A tyrosine, lying just after a lysine and an arginine on one helical face, is the landmark of this site on a Bacillota protein of the ferric uptake regulator (Fur) family. The binder is a helical minibinder of 87 residues. All structures and binding outcomes here come from computation, and none is measured.

Target sequence: MEYRCTKQYQAIYDFVTKNRCHPTAEEVYSEIVKEIPNISLKTVYRNLYKLVDEGKIARISLANQKDRFDGDTTNHYHLCCSKCHQFMDFDLPYQNQLNEMASQKSNYQIMAHTIIFKGICPQCLKKIK

Starting binder: QSQEEKDVAFMNRLYDQLRNGEATSEQALEQLRNYAIGKADGEALKALEVLEIFVKEAPEEESEEEREANAQFFRLFLRHHGFRFRQ

Predicted structure:
């Protein structure tokens, strides 16, 4: 995959891949503008989607929420808090047998699956009375 | 012609109009909204919301390079939100 290095592109890539914080585009913008004051949100979106298309980061689509971006492009799982929307990696090994089962039941060649576990994070559980 | 073929044809025409300068980003967004009436899902709605940012930030005049970059982004972005283009 061919990579074009600009100051803006590289800064965005480094932020998304180094911090493992699964940022929204606006969160990326808020951090990058500290380093590159003249950057626009449009430029952040362009670079994020260029990175996604090049396979260097992943886009995570969430129902009724802004998309998040993930520096880890390997197959893995996530947790999402239904109360505060905290989003994080989940350390469950990828379950290849689900792909095999789906292939047998569908006659599709199954390439991958994704799982986002929805629940209530420890911080939000403490707030429930 | 199937509905899927009609949808792909619509998207390719929209992309070509942007590349050729026959439509502005604002005009393209309006055409996309009108075409998607009654069909939009949550993914499409997110895409439309983001494209409004691009319309608001569009320069009053665009060079050919800017027009091409905007058209390529439009296509790439919409593909990632479930809109289909040729191939």
């Amino acid at each position: 995959m061919e990579y074009r290095c600009t100051k803006q592109y590289q800064a965005i890539y480094d932020f998304v891949t180094k911090n493992r914080c699964h940022p929204t585009a606006e969160e990326v913008y808020s951090e990058i503008v500290k380093e590159i004051p003249n950057i626009s949100l449009k430029t952040v979106y362009r670079n994020l989607y260029k990175l996604v298309d090049e396979g260097k980061i992943a886009r995570i689509s969430l129902a009724n929420q802004k998309d998040r971006f993930d520096g880890d492009t390997t197959n893995h799982y996530h947790l999402c808090c239904s109360k505060c929307h905290q989003f994080m990696d989940f350390d469950l090994p990828y379950q290849n047998q689900l792909n095999e089962m789906a292939s047998q039941k569908s006659n599709y060649q199954i390439m991958a699956h994704t799982i986002i576990f929805k629940g209530i994070c420890p911080q939000c559980l403490k707030k429930i009375k | 012609q199937s509905q899927e073929e009609k949808d792909v044809a619509f998207m390719n025409r929209l992309y070509d109009q942007l590349r050729n300068g026959e439509a502005t980003s604002e005009q393209a967004l309006e055409q996309l909204r009108n075409y998607a009436i009654g069909k939009a899902d949550g993914e499409a709605l997110k895409a439309l919301e983001v494209l409004e940012i691009f319309v608001k930030e569009a320069p009053e005049e665009e060079s050919e390079e800017e027009r091409e970059a905007n058209a390529q982004f439009f296509r790439l972005f919409l593909r990632h939100h479930g809109f289909r283009f040729r191939q």

That tyrosine is target Y49, and its helix also carries target K42, Y45, R46 and D53. Binder helices 3 and 4 lie against this face and reach a neighbouring strand and loop, from target R59 to D67. Residues belong to the binder unless marked as the target's. Each candidate is made from the parent, the best design so far, and compared with it.

Problem: What does N34R/N70D, in helices 2 and 4, do to the starting design?

Solution: Predicted affinity rises, and this candidate becomes the parent. N70 hydrogen-bonds to target R46, whereas the negatively charged D70 forms salt bridges with both target K42 and R46. Elsewhere, H81 switches its hydrogen bond from target D67 to target Y49. Position 34 makes no lasting contact in either form, so charge pairing is the likelier cause, although the mutations are not tested separately.

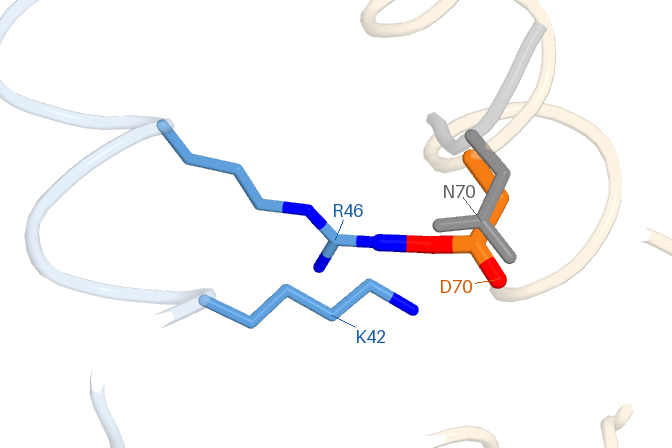
N70D is shown with target K42 and R46, with the old side chain gray, the new one orange and target residues blue. These views use one predicted model apiece and draw its polar contacts as dashes; some don't hold up in repeat predictions, and the text doesn't count them.

Problem: How does helix 3 take the aromatic mutations E43Y/I53F/F54Y?

Solution: They are predicted to destabilize the complex, so the parent stays. Y43 gives up the glutamate's salt bridge to target R59 and hydrogen bond to target S61. I53 rests against target L41, but F53 only grazes target E26, Y45 and K66. Y54 keeps the ring against target K42 and Y45 and adds a hydrogen bond to target R46, apparently too little compensation.

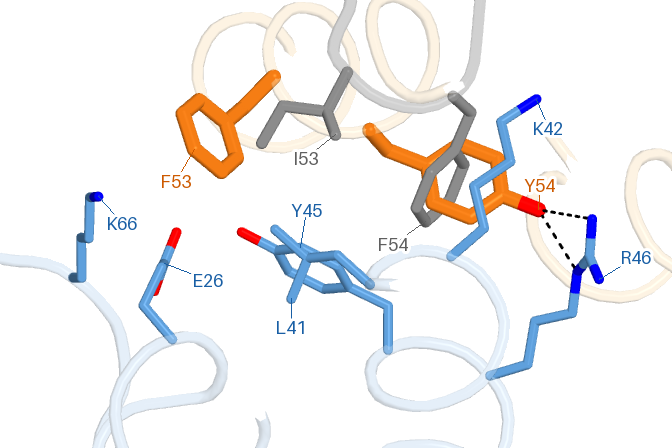
F54Y and I53F appear with target E26, L41, K42, Y45, R46 and K66.

Problem: What follows from E43L/F77M, in helices 3 and 4?

Solution: Predicted affinity falls sharply, and the candidate is dropped. The binder cannot be placed reliably, so only the old contacts offer clues. Leucine cannot reproduce the polar bonds from E43 to target R59 and S61, and flexible methionine lacks the ring that F77 sets against target Y49. Either loss could contribute.

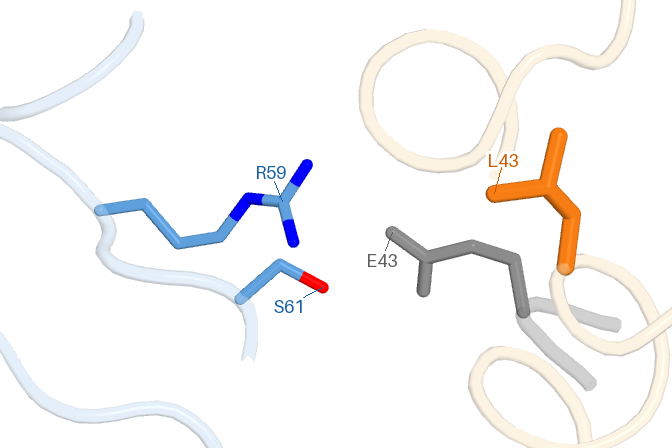
E43L is drawn with target R59 and S61.

Problem: How does E43A/D70H/L76V, across the same two helices, compare with the parent?

Solution: It is predicted to destabilize the complex greatly and is not kept. A43 loses the links to target R59 and S61, while H70 merely brushes target K42, without the aspartate's salt bridges. V76 still meets target Y49 and D53, as the leucine does. Lost charge pairing is a plausible cause, even though R79 gains a salt bridge to target D53.

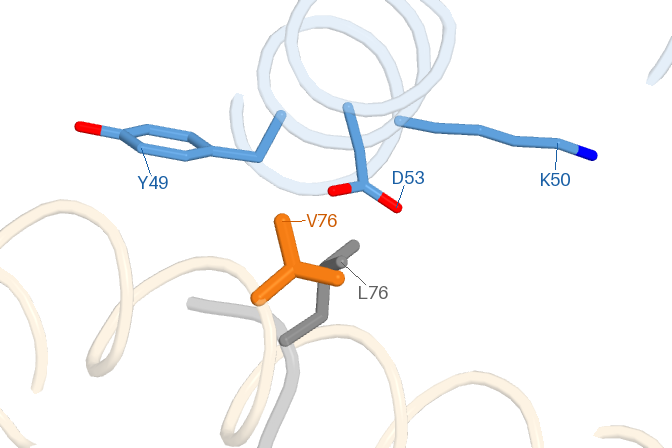
L76V is shown beside target Y49, K50 and D53.

Problem: What happens with E57L in helix 3 and F73Q in helix 4?

Solution: With E57L/F73Q, predicted affinity falls steeply, and the parent stands. No trustworthy bound arrangement emerges. In the parent, E57 hydrogen-bonds to the backbone of target K42, which a leucine side chain cannot do. F73 nestles among target Y45, R46 and Y49, where polar glutamine is probably a poor substitute for a broad nonpolar ring.

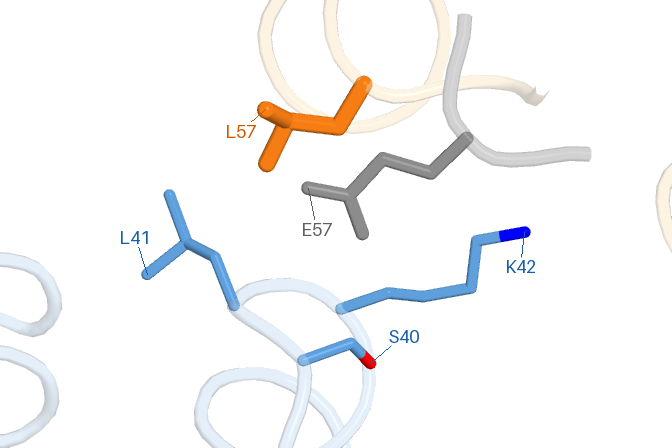
E57L appears with target S40, L41 and K42.

Problem: What is the effect of V50F/F73T/H81Y, in helices 3 and 4?

Solution: The set is predicted to destabilize the complex severely and is discarded. Its bound geometry is uncertain. Phenylalanine may crowd target Y45 where V50 fits, and threonine is probably too small to cover both target tyrosines as F73 does. Y81 also replaces a histidine that hydrogen-bonds to target Y49. These effects cannot be separated.

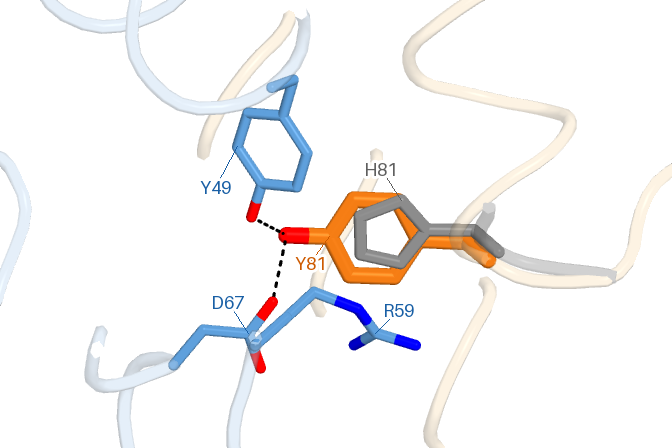
H81Y is drawn with target Y49, R59 and D67.

Problem: Where does K46E/I53F, both in helix 3, lead?

Solution: Predicted affinity falls far below that of the parent, which is retained. K46 forms a salt bridge with target D67 and hydrogen-bonds to target S61 and the backbone of target L62. E46 loses all of this and only skims target N64. Since F53 keeps the isoleucine's contact with target L41, the charge reversal near an aspartate is the stronger suspect.

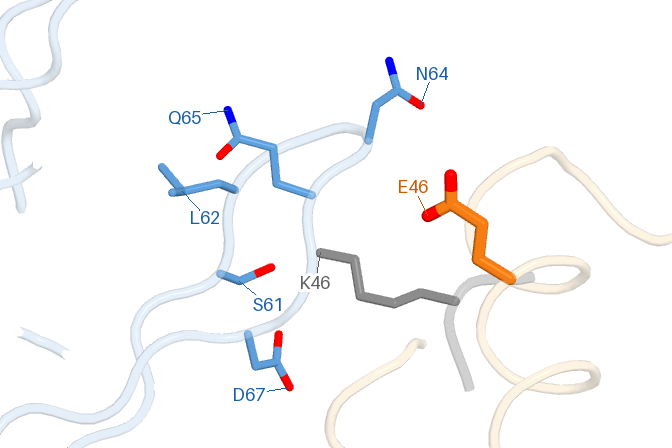
K46E is shown with target S61, L62, N64, Q65 and D67.

Problem: How do the nonpolar mutations V50I/E57F fare in helix 3?

Solution: They are predicted to destabilize the complex and are left behind. I50 lies against target Y45 just as valine does, but F57 loses the hydrogen bond to the backbone of target K42 and finds no new partner. Contacts from I53 to target L41 and the hydrogen bond from H80 to target D53 also disappear, suggesting a disturbance beyond the mutated positions.

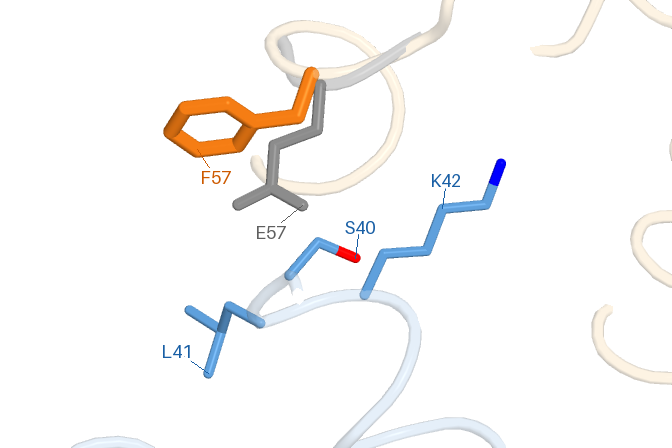
E57F appears beside target S40, L41 and K42.

Problem: What does I53V/E57Q do in that same helix?

Solution: Predicted affinity is essentially unchanged, so the parent remains. The shorter V53 has only a light touch on target L41 and Y45. Q57 exchanges the hydrogen bond to the backbone of target K42 for close contact with target L41 and K42, and F54 gains contact with target R46. The gains may offset the losses, and a charge at position 57 seems dispensable here.

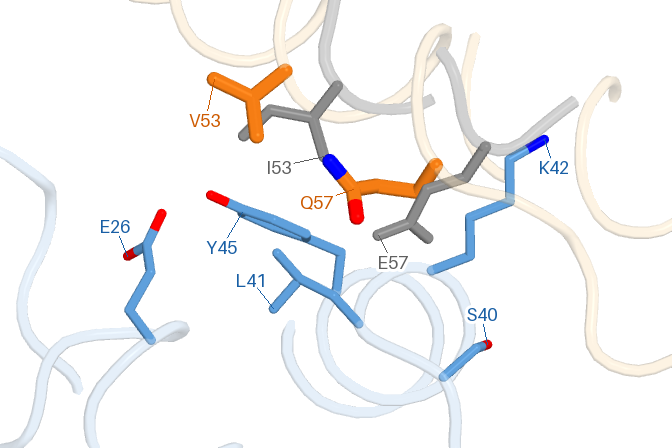
E57Q and I53V are drawn with target E26, S40, L41, K42 and Y45.

Problem: What comes of F54K/F73L/F77M, in helices 3 and 4?

Solution: Predicted affinity falls drastically, and none of the three is kept. In the parent, these phenylalanines together cover target K42, Y45, R46 and Y49. The candidate has no dependable placement, so its contacts are unknown. Flat rings probably fit the tyrosines and the hydrocarbon stems of the basic residues better than these replacements do.

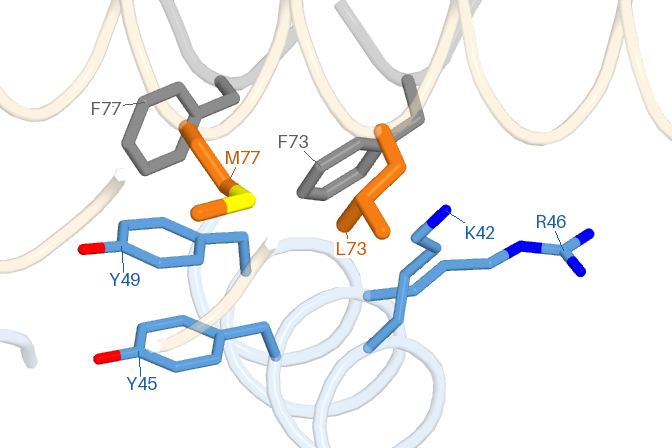
F73L and F77M are shown with target K42, Y45, R46 and Y49.

Problem: How does helix 3 respond to the smaller side chains of K46T/V50A/F54V?

Solution: This candidate is predicted to destabilize the complex strongly and is set aside. T46 leans on target N64 and Q65 but lacks the lysine's bonds to target S61, L62 and D67. A50 hardly reaches target Y45, while V54 still meets target K42 and Y45 with a smaller surface. Lost polar bonds and thinner packing may both matter.

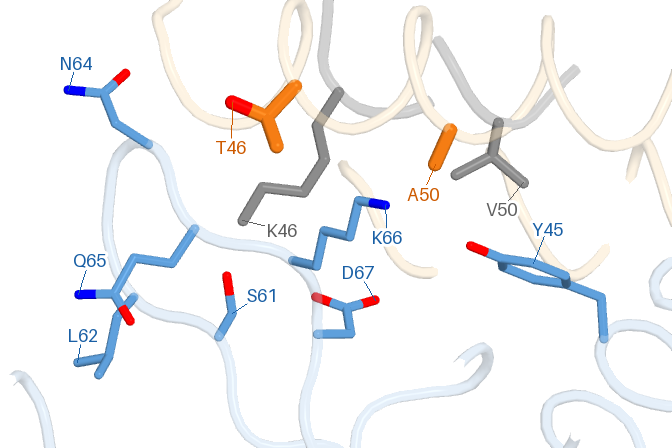
K46T and V50A appear with target Y45, S61, L62, N64, Q65, K66 and D67.

Problem: What if earlier mutations are combined as E57L/F73Q/H81Y?

Solution: Predicted affinity falls a long way, leaving the parent in place. As with E57L/F73Q, no reliable complex is obtained. The set removes the glutamate bonded to the backbone of target K42, the ring spanning target Y45, R46 and Y49, and the histidine bonded to target Y49. H81Y offers no rescue, though its own effect remains unknown.

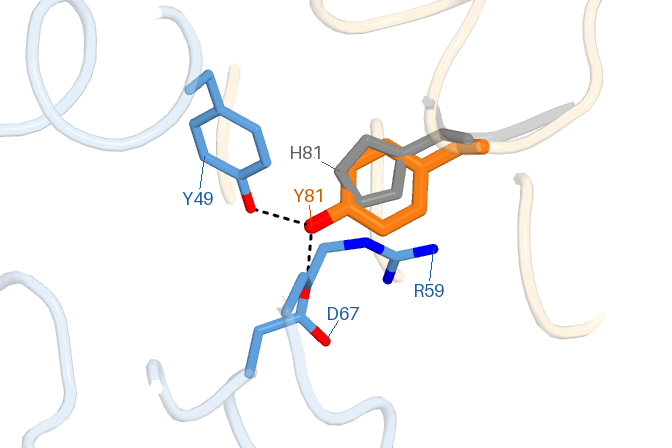
H81Y is shown beside target Y49, R59 and D67.

Problem: What results from D41E/P59E/L78T, in helix 3, the following loop and helix 4?

Solution: The trio is predicted to stabilize the complex and is carried forward in a new parent. None of these positions holds a contact with the target before or after. Elsewhere, E66 gains salt bridges to target K42 and R46, and A69 settles against target R46, while E43 loses its bridge to target R59. A small shift toward the basic patch may be responsible, but the contacts do not reveal which mutation causes it.

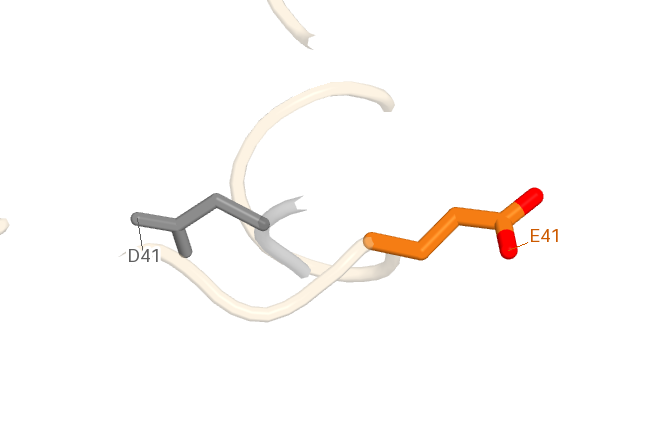
D41E is shown with no target residue near enough to draw.

Problem: How does Q31R/V50I/L76Y, spread over helices 2, 3 and 4, perform?

Solution: Predicted affinity falls, and the candidate is passed over. Position 31 stays out of contact, and I50 reaches target Y49 as well as Y45. Y76 gains a hydrogen bond to target D53 but loses the leucine's contact with target Y49. F54 also parts from target Y45, and E66 from target K42, so the larger side chains may unsettle the fit.

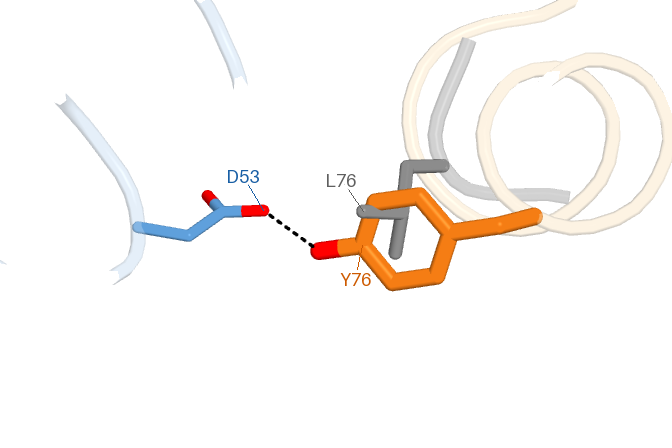
L76Y appears with target D53, the old binder overlaid on the new pose.

Problem: What does the single mutation A40S do in the loop before helix 3?

Solution: Predicted affinity rises, making this the parent. Neither alanine nor serine here engages the target consistently. Elsewhere, K46 gains a hydrogen bond to the backbone of target Q65 while losing packing against target D67, E62 forms a salt bridge with target K42, and D70 nestles against that lysine. Serine might alter the loop or the start of the helix, but the contacts give no direct explanation.

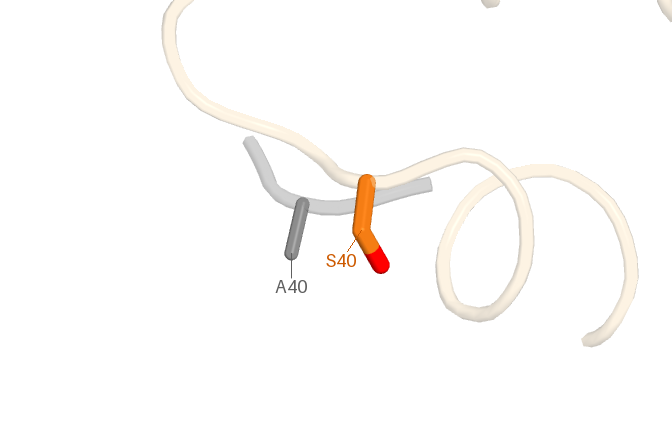
A40S is shown with no target residue within drawing range.

Problem: What changes with E49Y alone, in helix 3?

Solution: Predicted affinity holds about level, and the parent keeps E49. The glutamate's salt bridge with target K66 gives way to a ring that lies against target E26 and K66 and hydrogen-bonds to the former. These two quite different kinds of contact appear to be worth about the same.

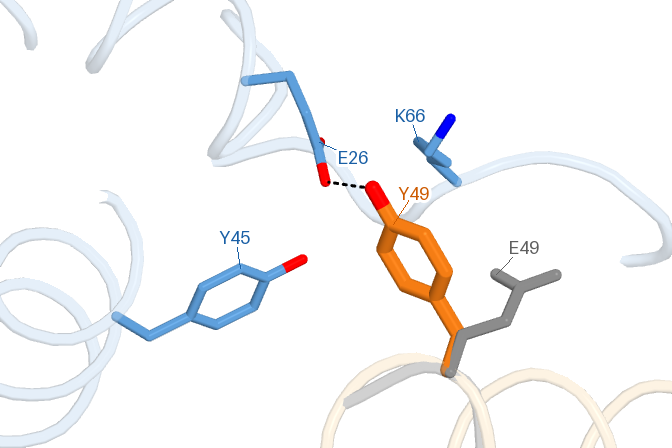
E49Y is drawn with target E26, Y45 and K66.

Problem: How does F77V alone, in helix 4, turn out?

Solution: It is predicted to destabilize the complex markedly and is rejected. F77 sits against target Y49, which the short, branched valine scarcely reaches. New polar bonds from E43 to target R59 and S61 do not make up the difference. This large loss is traceable to one mutation, and it suggests that target Y49 needs a broad partner here, consistent with both F77M candidates.

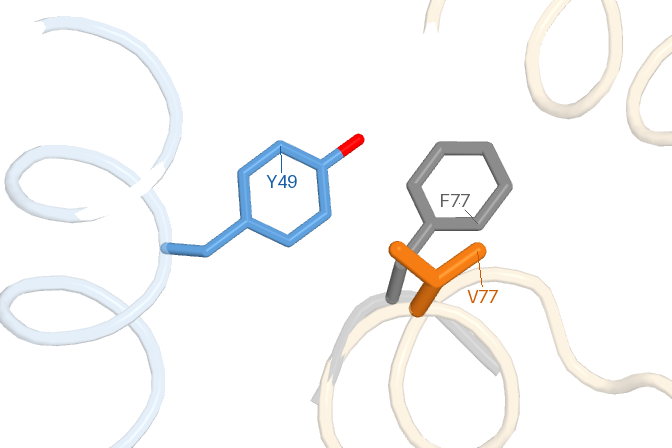
F77V appears next to target Y49.

Problem: What is the outcome of F73Y/R79N, both in helix 4?

Solution: Predicted affinity falls heavily, so the parent is unchanged. Y73 keeps the phenylalanine's contacts with target Y45, R46 and Y49, but N79 loses the arginine's salt bridge to target D53, and E62 loses its bridge to target K42. The missing charge pairs may explain the result, although burying the new hydroxyl could also carry a cost.

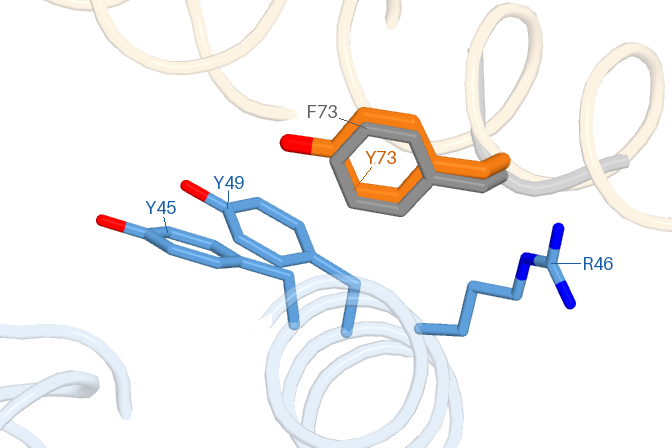
F73Y is shown among target Y45, R46 and Y49.

Problem: What does R79K/H81L do toward the end of helix 4?

Solution: The pair is predicted to destabilize the complex and is not adopted. K79 preserves the salt bridge to target D53. H81 hydrogen-bonds to target Y49 and rests against target Y49 and R59, whereas L81 has only a faint contact with target R59. That points to the histidine as the more likely loss, without isolating it.

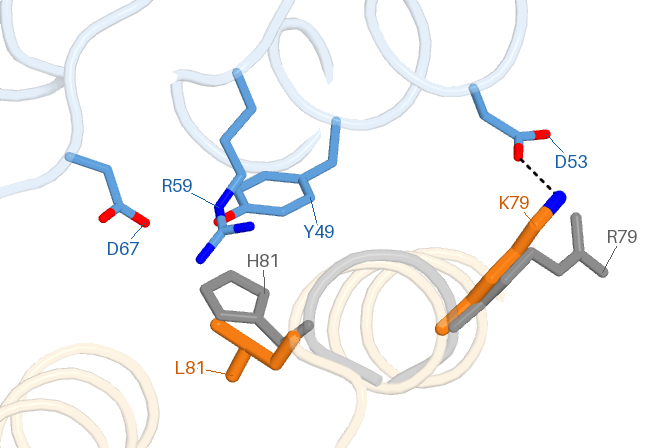
H81L and R79K are drawn with target Y49, D53, R59 and D67.

The best design overall is the A40S candidate, which carries N34R/A40S/D41E/P59E/N70D/L78T. Its predicted affinity is far above that of the start, and its interface is modelled with confidence.

Final binder: QSQEEKDVAFMNRLYDQLRNGEATSEQALEQLRRYAIGKSEGEALKALEVLEIFVKEAEEEESEEEREADAQFFRLFTRHHGFRFRQ

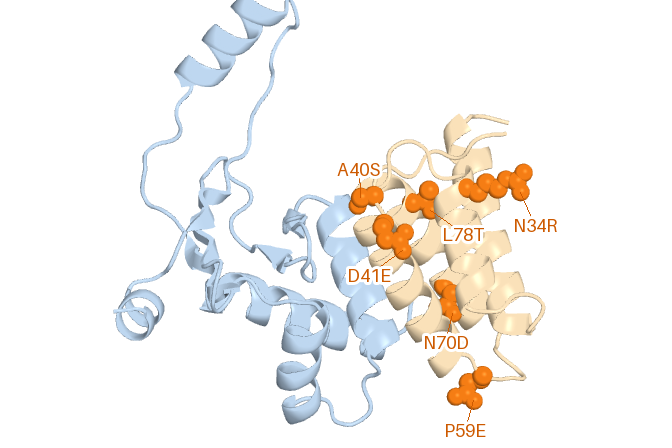
The whole final complex is shown with the target pale blue, the binder pale orange and the side chains that differ from the start as orange spheres.

What, then, does this target want from a binder? The predictions favor a nonpolar centre over target Y45 and Y49, built from F54, F73 and F77 and bordered by the aliphatic V50, I53 and L76. The case for a large ring is clearest at position 77, since the others change only in combination.

Around that centre, they favor complementary charges: acidic residues at 62, 66 and 70 facing target K42 and R46, a lysine at 46 for target D67 and the nearby loop backbone, and a basic residue at 79 for target D53. H80 and H81 add hydrogen bonds to target D53 and Y49, respectively. Position 49 accepts glutamate or tyrosine, and position 57 accepts glutamate or, alongside V53, glutamine. Positions outside the interface also deserve attention, since mutations there can raise predicted affinity.

The predictions argue against shrinking the central rings or making them polar, reversing the charge at 46, removing the charges at 70 or 79, and placing purely hydrophobic side chains at 57 or 81, although most of these warnings rest on mutations made together.